Antibody variants against a betaproteobacterial lipoprotein

The target was the lipoprotein with Yx(FWY)xxD motif from Betaproteobacteria.

Target sequence: MKIHTYIAGIVLATGLAACASYGGPAPATVAQDALTGSNGMTLYVFDKDPADGSKSVCNGPCASNWPPLFANEMDRANGHFSILTRDDGKKQWAYRGKPLYYWVKDQKPGDRSGDGVNNVWHVAKP

Starting antibody Fv, its heavy (H:) and light (L:) chains each numbered sequentially: VH: QVQLVQSGAEVKKPGASVKVSCKASGYTFTDVFINWVRQAPGQGLEWMGEIIPSIGDTYYDEKFQGRVTMTRDTSISTAYMELSRLRSDDTAVYYCARIANFQDGGFDYWGQGTTVTVSS VL: DIQMTQSPSFLSASVGDRVTITCRASQSINTYLAWYQQKPEKAPKRLIYKASNLESGVPSRFSGSGSGTEFTLTISSLQPEDFATYYCQQSKGSTSTFGQGTKLEIK

A model of the two together, with the target as the first chain:
Amino acid sequence: MKIHTYIAGIVLATGLAACASYGGPAPATVAQDALTGSNGMTLYVFDKDPADGSKSVCNGPCASNWPPLFANEMDRANGHFSILTRDDGKKQWAYRGKPLYYWVKDQKPGDRSGDGVNNVWHVAKP
Amino acid sequence: QVQLVQSGAEVKKPGASVKVSCKASGYTFTDVFINWVRQAPGQGLEWMGEIIPSIGDTYYDEKFQGRVTMTRDTSISTAYMELSRLRSDDTAVYYCARIANFQDGGFDYWGQGTTVTVSS
Amino acid sequence: DIQMTQSPSFLSASVGDRVTITCRASQSINTYLAWYQQKPEKAPKRLIYKASNLESGVPSRFSGSGSGTEFTLTISSLQPEDFATYYCQQSKGSTSTFGQGTKLEIK
């Protein structure tokens, strides 16, 4: 049970291990009691989205003004962060079941001009 | 180019139900929320509820809870409002309206209205 | 719930007059208020969004102002086609609330 089992096991194990790679670091960090994306910009949640993280209802014109925090093909769920599939097939990050968005009118890191917009948009809190 | 076209006028007896349709065109139906508003003769606008076409979730004003059902058929871009156990004070024009821009508020396009008359 | 109170309920005015309609919210709604015009047997038409922004195609004689709890629609020089009923509206979360309306009639 020596050389033959060893060769077959190595090839299969290396292939499976590569496919099972853990996704990268968390897609957002906390700054001043708010979630921020990799560009340092404030993230928001939308009250009309289902709380279970299953779906975003912010599409078309909504998504043009509130761009989703997109996930990449290789990304995987990480702690409180999960990934949903949008209506257009693109992937979006959610935190504690709430899909995450930017606001196009924020100019720089630390801006929070989207908080309370139309009483349905709120800064995403940790 | 955006249009909301509603079904025709209805005459009903007390205790019946009515189902009003609202067909959307000129935009992607599932991108935009549909609201229903009614207006009794000589009265103001009364919000009834909202449907999210992409997922079918609904929010009703408390006074209609238990009598109103809002649905949609995404294959034909159509929303529906059904009101049951009709009373004479349900006589009104029923409107569908849409909200696509959640930072501005209000309804940007309205259907033409559907007159429902409830009489003995 | 946020209650919206319009005043006056009726307004009689002549062509060329400046008219003002007020809407008050029971709690602050910042600037998230819309104004509508409705003519007999027609659907409402949005005139103003976010308290002061004029909808495309609406004549510049219409203007909106206010924030918080008190809002004003002004027509600077009344025209014959402006005789209609006017409504304010706010939205909050899953609900919406309209004012009672202001009917503007020819004097």

Every structure and every effect on binding described here was predicted by computation, not measured.

1. Binding with H:p.Ile52Asp and H:p.Ile55Trp was predicted to worsen greatly relative to the starting design, which remained the baseline. Both CDR-H2 isoleucines had rested against target Val57, and H:Ile55 also met target Pro50 and Lys55. The mutant could not be placed reliably on the target. A carboxylate is costly to bury against valine, and an indole may have been too large for its site, but the two effects could not be separated.

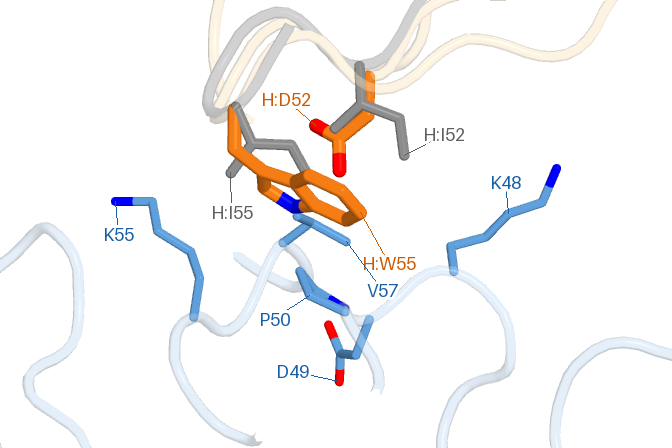
H:p.Ile52Asp and H:p.Ile55Trp overlaid on the baseline pose, with old side chains gray, new ones orange, and target Lys48, Asp49, Pro50, Lys55 and Val57 blue. These views use one predicted model apiece and draw its polar contacts as dashes; the text goes by what most predictions agree on, which may be fewer bonds.

2. As far as predicted binding went, L:p.Tyr32Asn was about neutral, and the baseline was kept. The CDR-L1 tyrosine had lain against Val117 and Asn118 in a target loop, whereas the shorter asparagine reached only Asn118. The aromatic ring and its contact with target Val117 therefore seemed dispensable.

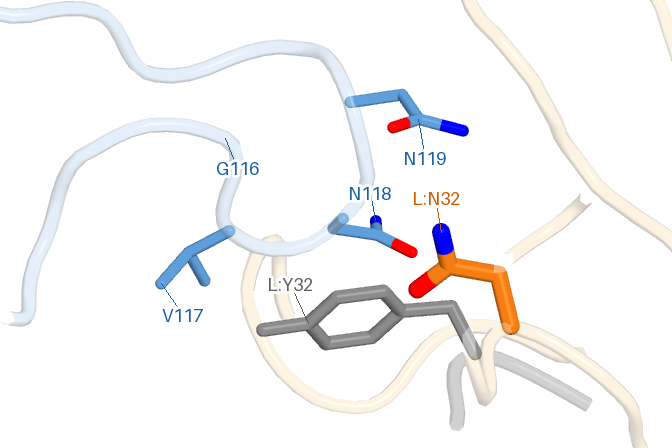
L:p.Tyr32Asn beside target Gly116, Val117, Asn118 and Asn119.

3. The mutant carrying H:p.Phe33Trp and H:p.Ile55Glu was predicted to associate far less readily than the baseline and was set aside. In CDR-H1, H:Phe33 had fitted against target Phe46, Lys48 and Val57, while H:Ile55 covered target Pro50, Lys55 and Val57. No dependable model of the new complex emerged. The larger ring may have crowded its site, or glutamate may have sacrificed nonpolar packing that pairing with target Lys55 could not replace.

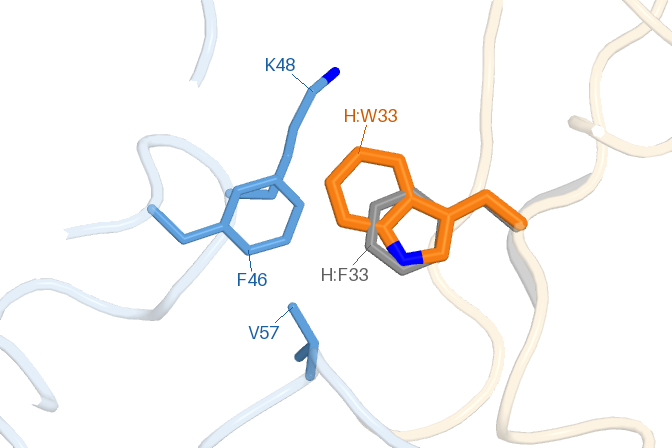
H:p.Phe33Trp overlaid on the baseline pose, with target Phe46, Lys48 and Val57.

4. The computed verdict on L:p.Ser94Trp was improved binding, and this mutant became the baseline. The CDR-L3 serine had only grazed target Lys48, but tryptophan lay against both Asp47 and Lys48. Elsewhere, H:Asn101 gained a hydrogen bond to target Asn65. A broad indole can cover the aliphatic stem of a lysine, so the gain plausibly came from burying loop surface beyond the reach of serine.

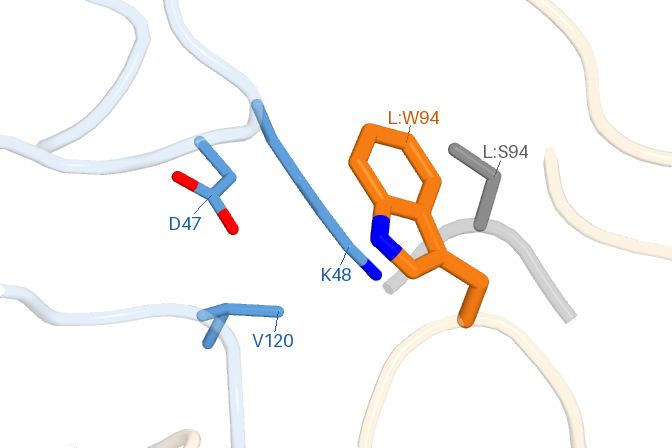
L:p.Ser94Trp with target Asp47, Lys48 and Val120.

5. The binder bearing L:p.Trp94Glu was expected to hold the target less well than the baseline, so tryptophan stayed. Glutamate gave up the packing against target Asp47 and scarcely reached Lys48, forming no salt bridge with it. A new contact between H:Ile52 and that lysine did not compensate. Together with the serine result, this suggested that the site rewarded surface coverage more than polarity or charge.

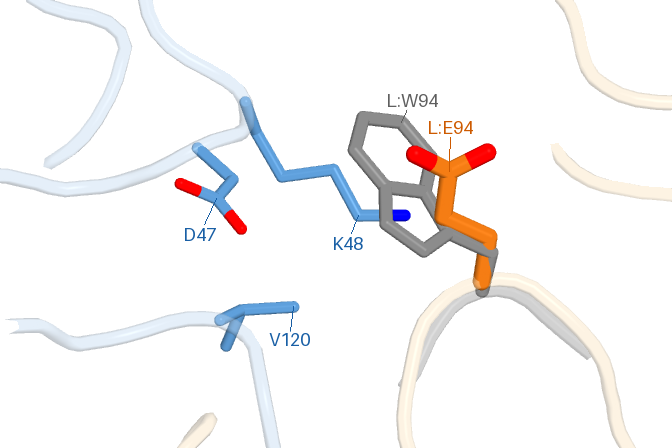
L:p.Trp94Glu near target Asp47, Lys48 and Val120.

6. Judging by the prediction, H:p.Gln103Phe probably made little difference to binding, and it was not carried forward. Either side chain at this CDR-H3 position rested on target Asn65 and Trp103. The mutant lost the contacts of H:Asp31 with target Gly60 and H:Ala100 with target Pro61, along with the hydrogen bond from H:Asn101 to target Asn65. Any benefit of an aromatic partner for the target tryptophan may have been offset by those losses.

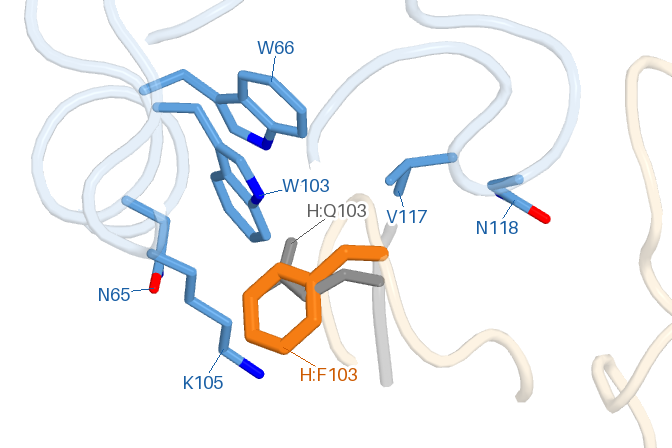
H:p.Gln103Phe among target Asn65, Trp66, Trp103 and Lys105.

7. With H:p.Ala100Val and L:p.Gly93Asn, modelled binding fell far below the baseline, and neither substitution was kept. H:Ala100 in CDR-H3 had touched Pro61 in a target helix. L:Gly93 in CDR-L3 had hydrogen-bonded through its backbone to target Asn118, including to that residue's main chain. The mutant had no well-defined bound position. Such close approaches may leave little room for a branched valine or for a side chain in place of glycine, though either change alone could have been responsible.

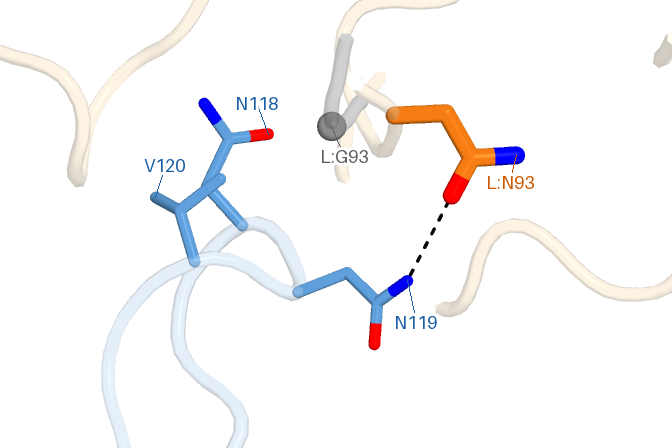
L:p.Gly93Asn beside target Asn118, Asn119 and Val120.

8. For predicted binding, the pairing of H:p.Phe33Ser and H:p.Phe102Trp was severely detrimental, and the baseline stood. There, H:Phe33 contacted target Lys48 and Val57, while H:Phe102 in CDR-H3 met target Phe46 and made a backbone hydrogen bond to target Asn118. The new complex was too uncertain for its contacts to be read. Serine presumably removed useful nonpolar surface and tryptophan may have overfilled its site, but their shares of the loss were unknown.

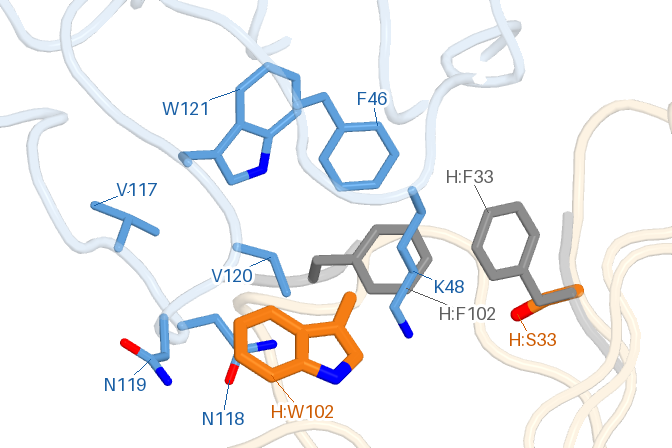
H:p.Phe33Ser and H:p.Phe102Trp overlaid on the baseline pose, with target Phe46, Lys48, Asn118 and Trp121.

9. The H:p.Asp31Ser mutant was computed to associate much less readily than the baseline and was dropped. The CDR-H1 aspartate had lain against target Asn59 and Gly60, and serine kept only Asn59. The contacts did not explain so large a penalty, particularly as mutant 6 had lost the same Gly60 contact without evident cost.

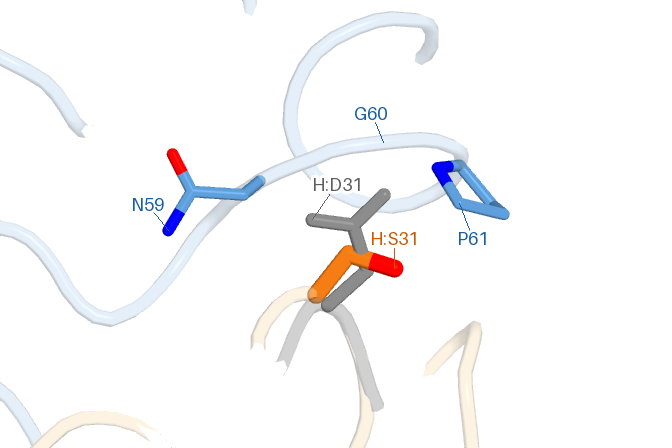
H:p.Asp31Ser next to target Asn59, Gly60 and Pro61.

10. For H:p.Ile52Val with H:p.Ala100Gly, the predicted verdict was weaker binding, leaving the baseline unchanged. Valine preserved the isoleucine's contact with target Val57, whereas glycine only brushed target Pro61, on which alanine had rested. Each substitution removed one carbon, so looser packing was a plausible cause, perhaps compounded by a more flexible CDR-H3. Neither was tried alone.

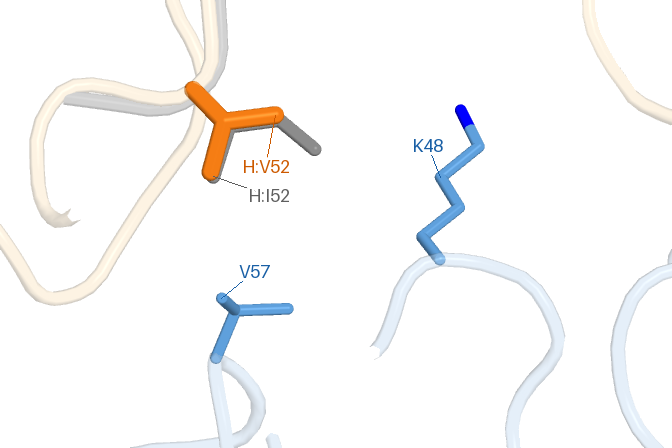
H:p.Ile52Val with target Lys48 and Val57.

11. The binder bearing L:p.Ser91Gly and L:p.Gly93Ala was predicted to stick far less well than the baseline and was not retained. L:Ser91 had made only marginal contact with target Asn118, the residue held by the backbone hydrogen bonds of L:Gly93. No trustworthy pose was obtained. A new glycine might have loosened CDR-L3, or even a methyl group at L:93 might have disturbed its backbone geometry. The latter reading agreed with mutant 7, although both mutants carried a second substitution.

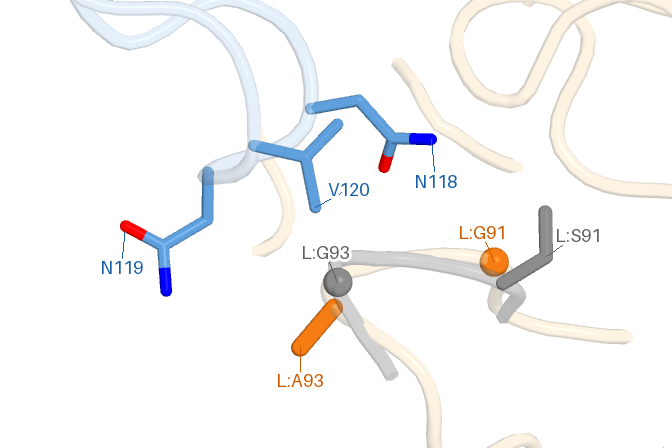
L:p.Ser91Gly and L:p.Gly93Ala overlaid on the baseline pose, with target Asn118, Asn119 and Val120.

12. H:p.Phe102Thr probably impaired binding severely, according to the computation, and the baseline kept its phenylalanine. That residue had set its ring against Phe46 on a target strand and made a backbone hydrogen bond to target Asn118. With threonine, the binder found no convincing position. This lone substitution showed the position's importance in the model, likely because a short, polar, β-branched side chain could not reproduce the aromatic packing.

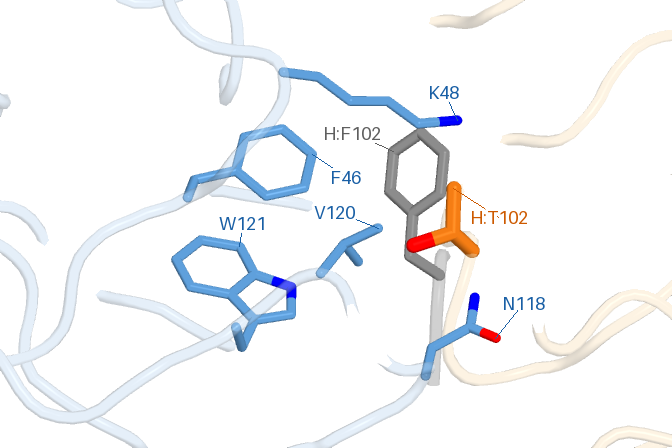
H:p.Phe102Thr overlaid on the baseline pose, with target Phe46, Lys48, Asn118, Val120 and Trp121.

13. Binding with L:p.Tyr32Asn, now alongside L:Trp94, was predicted to improve, and this mutant became the baseline. Like the tyrosine in this background, asparagine contacted target Asn118 and hydrogen-bonded to its backbone. The contact with target Val117 disappeared, as did the bond between H:Asn101 and target Asn65. A compact amide apparently sufficed here, but the contacts did not explain the gain. Because the same substitution had been neutral in mutant 2, its value may have depended on the neighbouring CDR-L3.

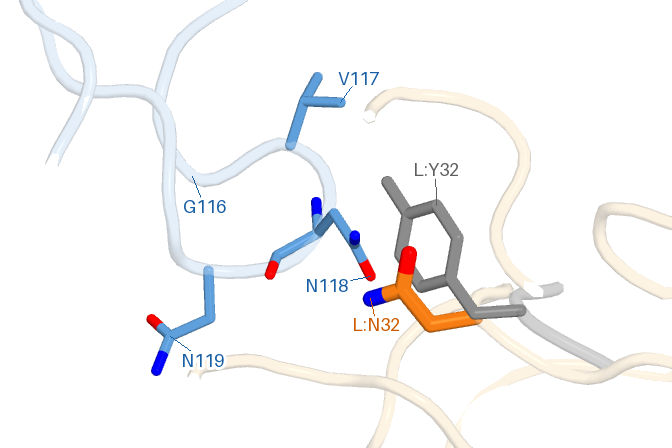
L:p.Tyr32Asn with target Gly116, Val117, Asn118 and Asn119.

14. In terms of predicted binding, H:p.Val32Tyr with L:p.Lys92Gln was beneficial, and both entered the baseline. The CDR-H1 valine had made no consistent target contact, whereas tyrosine lay against target Pro61. In CDR-L3, glutamine met target Asn119 as lysine had. H:Asp31 also gained a contact with target Pro61 while H:Ala100 lost its own, and L:Gly93 added a backbone hydrogen bond to target Lys48. Aromatic rings pack well on proline, which offered one explanation, but removal of the binder lysine's charge could also have contributed.

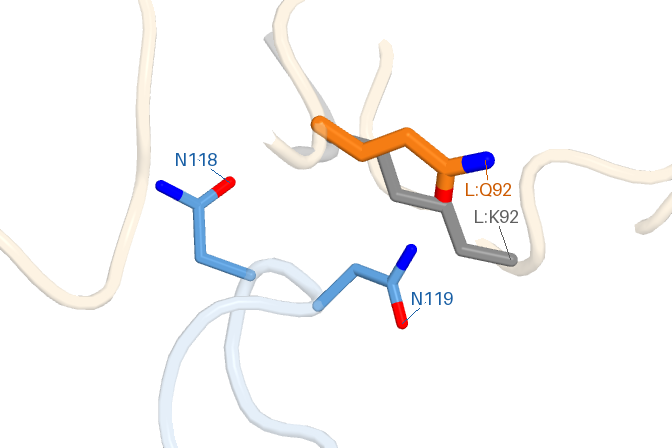
L:p.Lys92Gln beside target Asn118 and Asn119.

The best design overall was mutant 14, which combined H:p.Val32Tyr, L:p.Tyr32Asn, L:p.Lys92Gln and L:p.Ser94Trp. Its interface was modelled with confidence, and its predicted binding was far better than that of the starting design.

Final sequence: VH: QVQLVQSGAEVKKPGASVKVSCKASGYTFTDYFINWVRQAPGQGLEWMGEIIPSIGDTYYDEKFQGRVTMTRDTSISTAYMELSRLRSDDTAVYYCARIANFQDGGFDYWGQGTTVTVSS VL: DIQMTQSPSFLSASVGDRVTITCRASQSINTNLAWYQQKPEKAPKRLIYKASNLESGVPSRFSGSGSGTEFTLTISSLQPEDFATYYCQQSQGWTSTFGQGTKLEIK

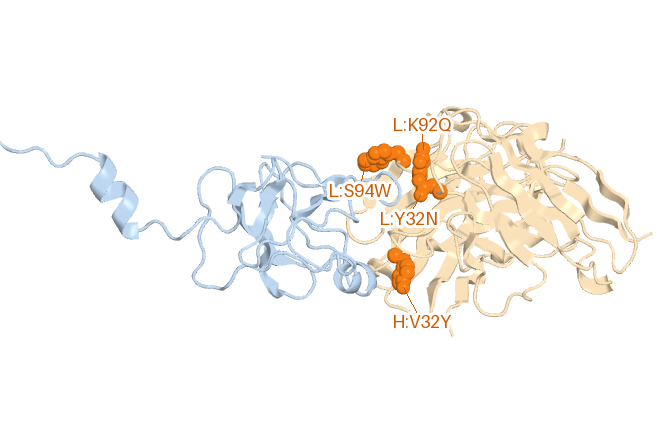
The whole final complex, with the target pale blue, the binder pale orange and the side chains that differ from the start as orange spheres.

The predictions favoured a closely fitted nonpolar core, with H:Phe33 and H:Phe102 on target Phe46, and H:Phe33, H:Ile52 and H:Ile55 around target Val57. Target Lys48 was held by H:Phe33, the broad ring of L:Trp94 and a salt bridge from H:Glu50, which was never varied. Near target Asn59 and Pro61, they favoured aspartate at H:31 and tyrosine at H:32, the latter assessed only together with L:Gln92. Along target Asn118 and Asn119, the preferred design had glycine at L:93 for backbone hydrogen bonding and neutral amides at L:32 and L:92. H:103 accepted glutamine or phenylalanine against target Asn65 and Trp103.

The clearest choices to avoid, by these predictions, were serine at H:31, threonine at H:102, and serine or glutamate at L:94. On the less direct evidence of paired substitutions, the predictions also disfavoured acidic replacements for the CDR-H2 isoleucines, larger or smaller side chains in the nonpolar core or at H:100, and the loss of glycine at L:93.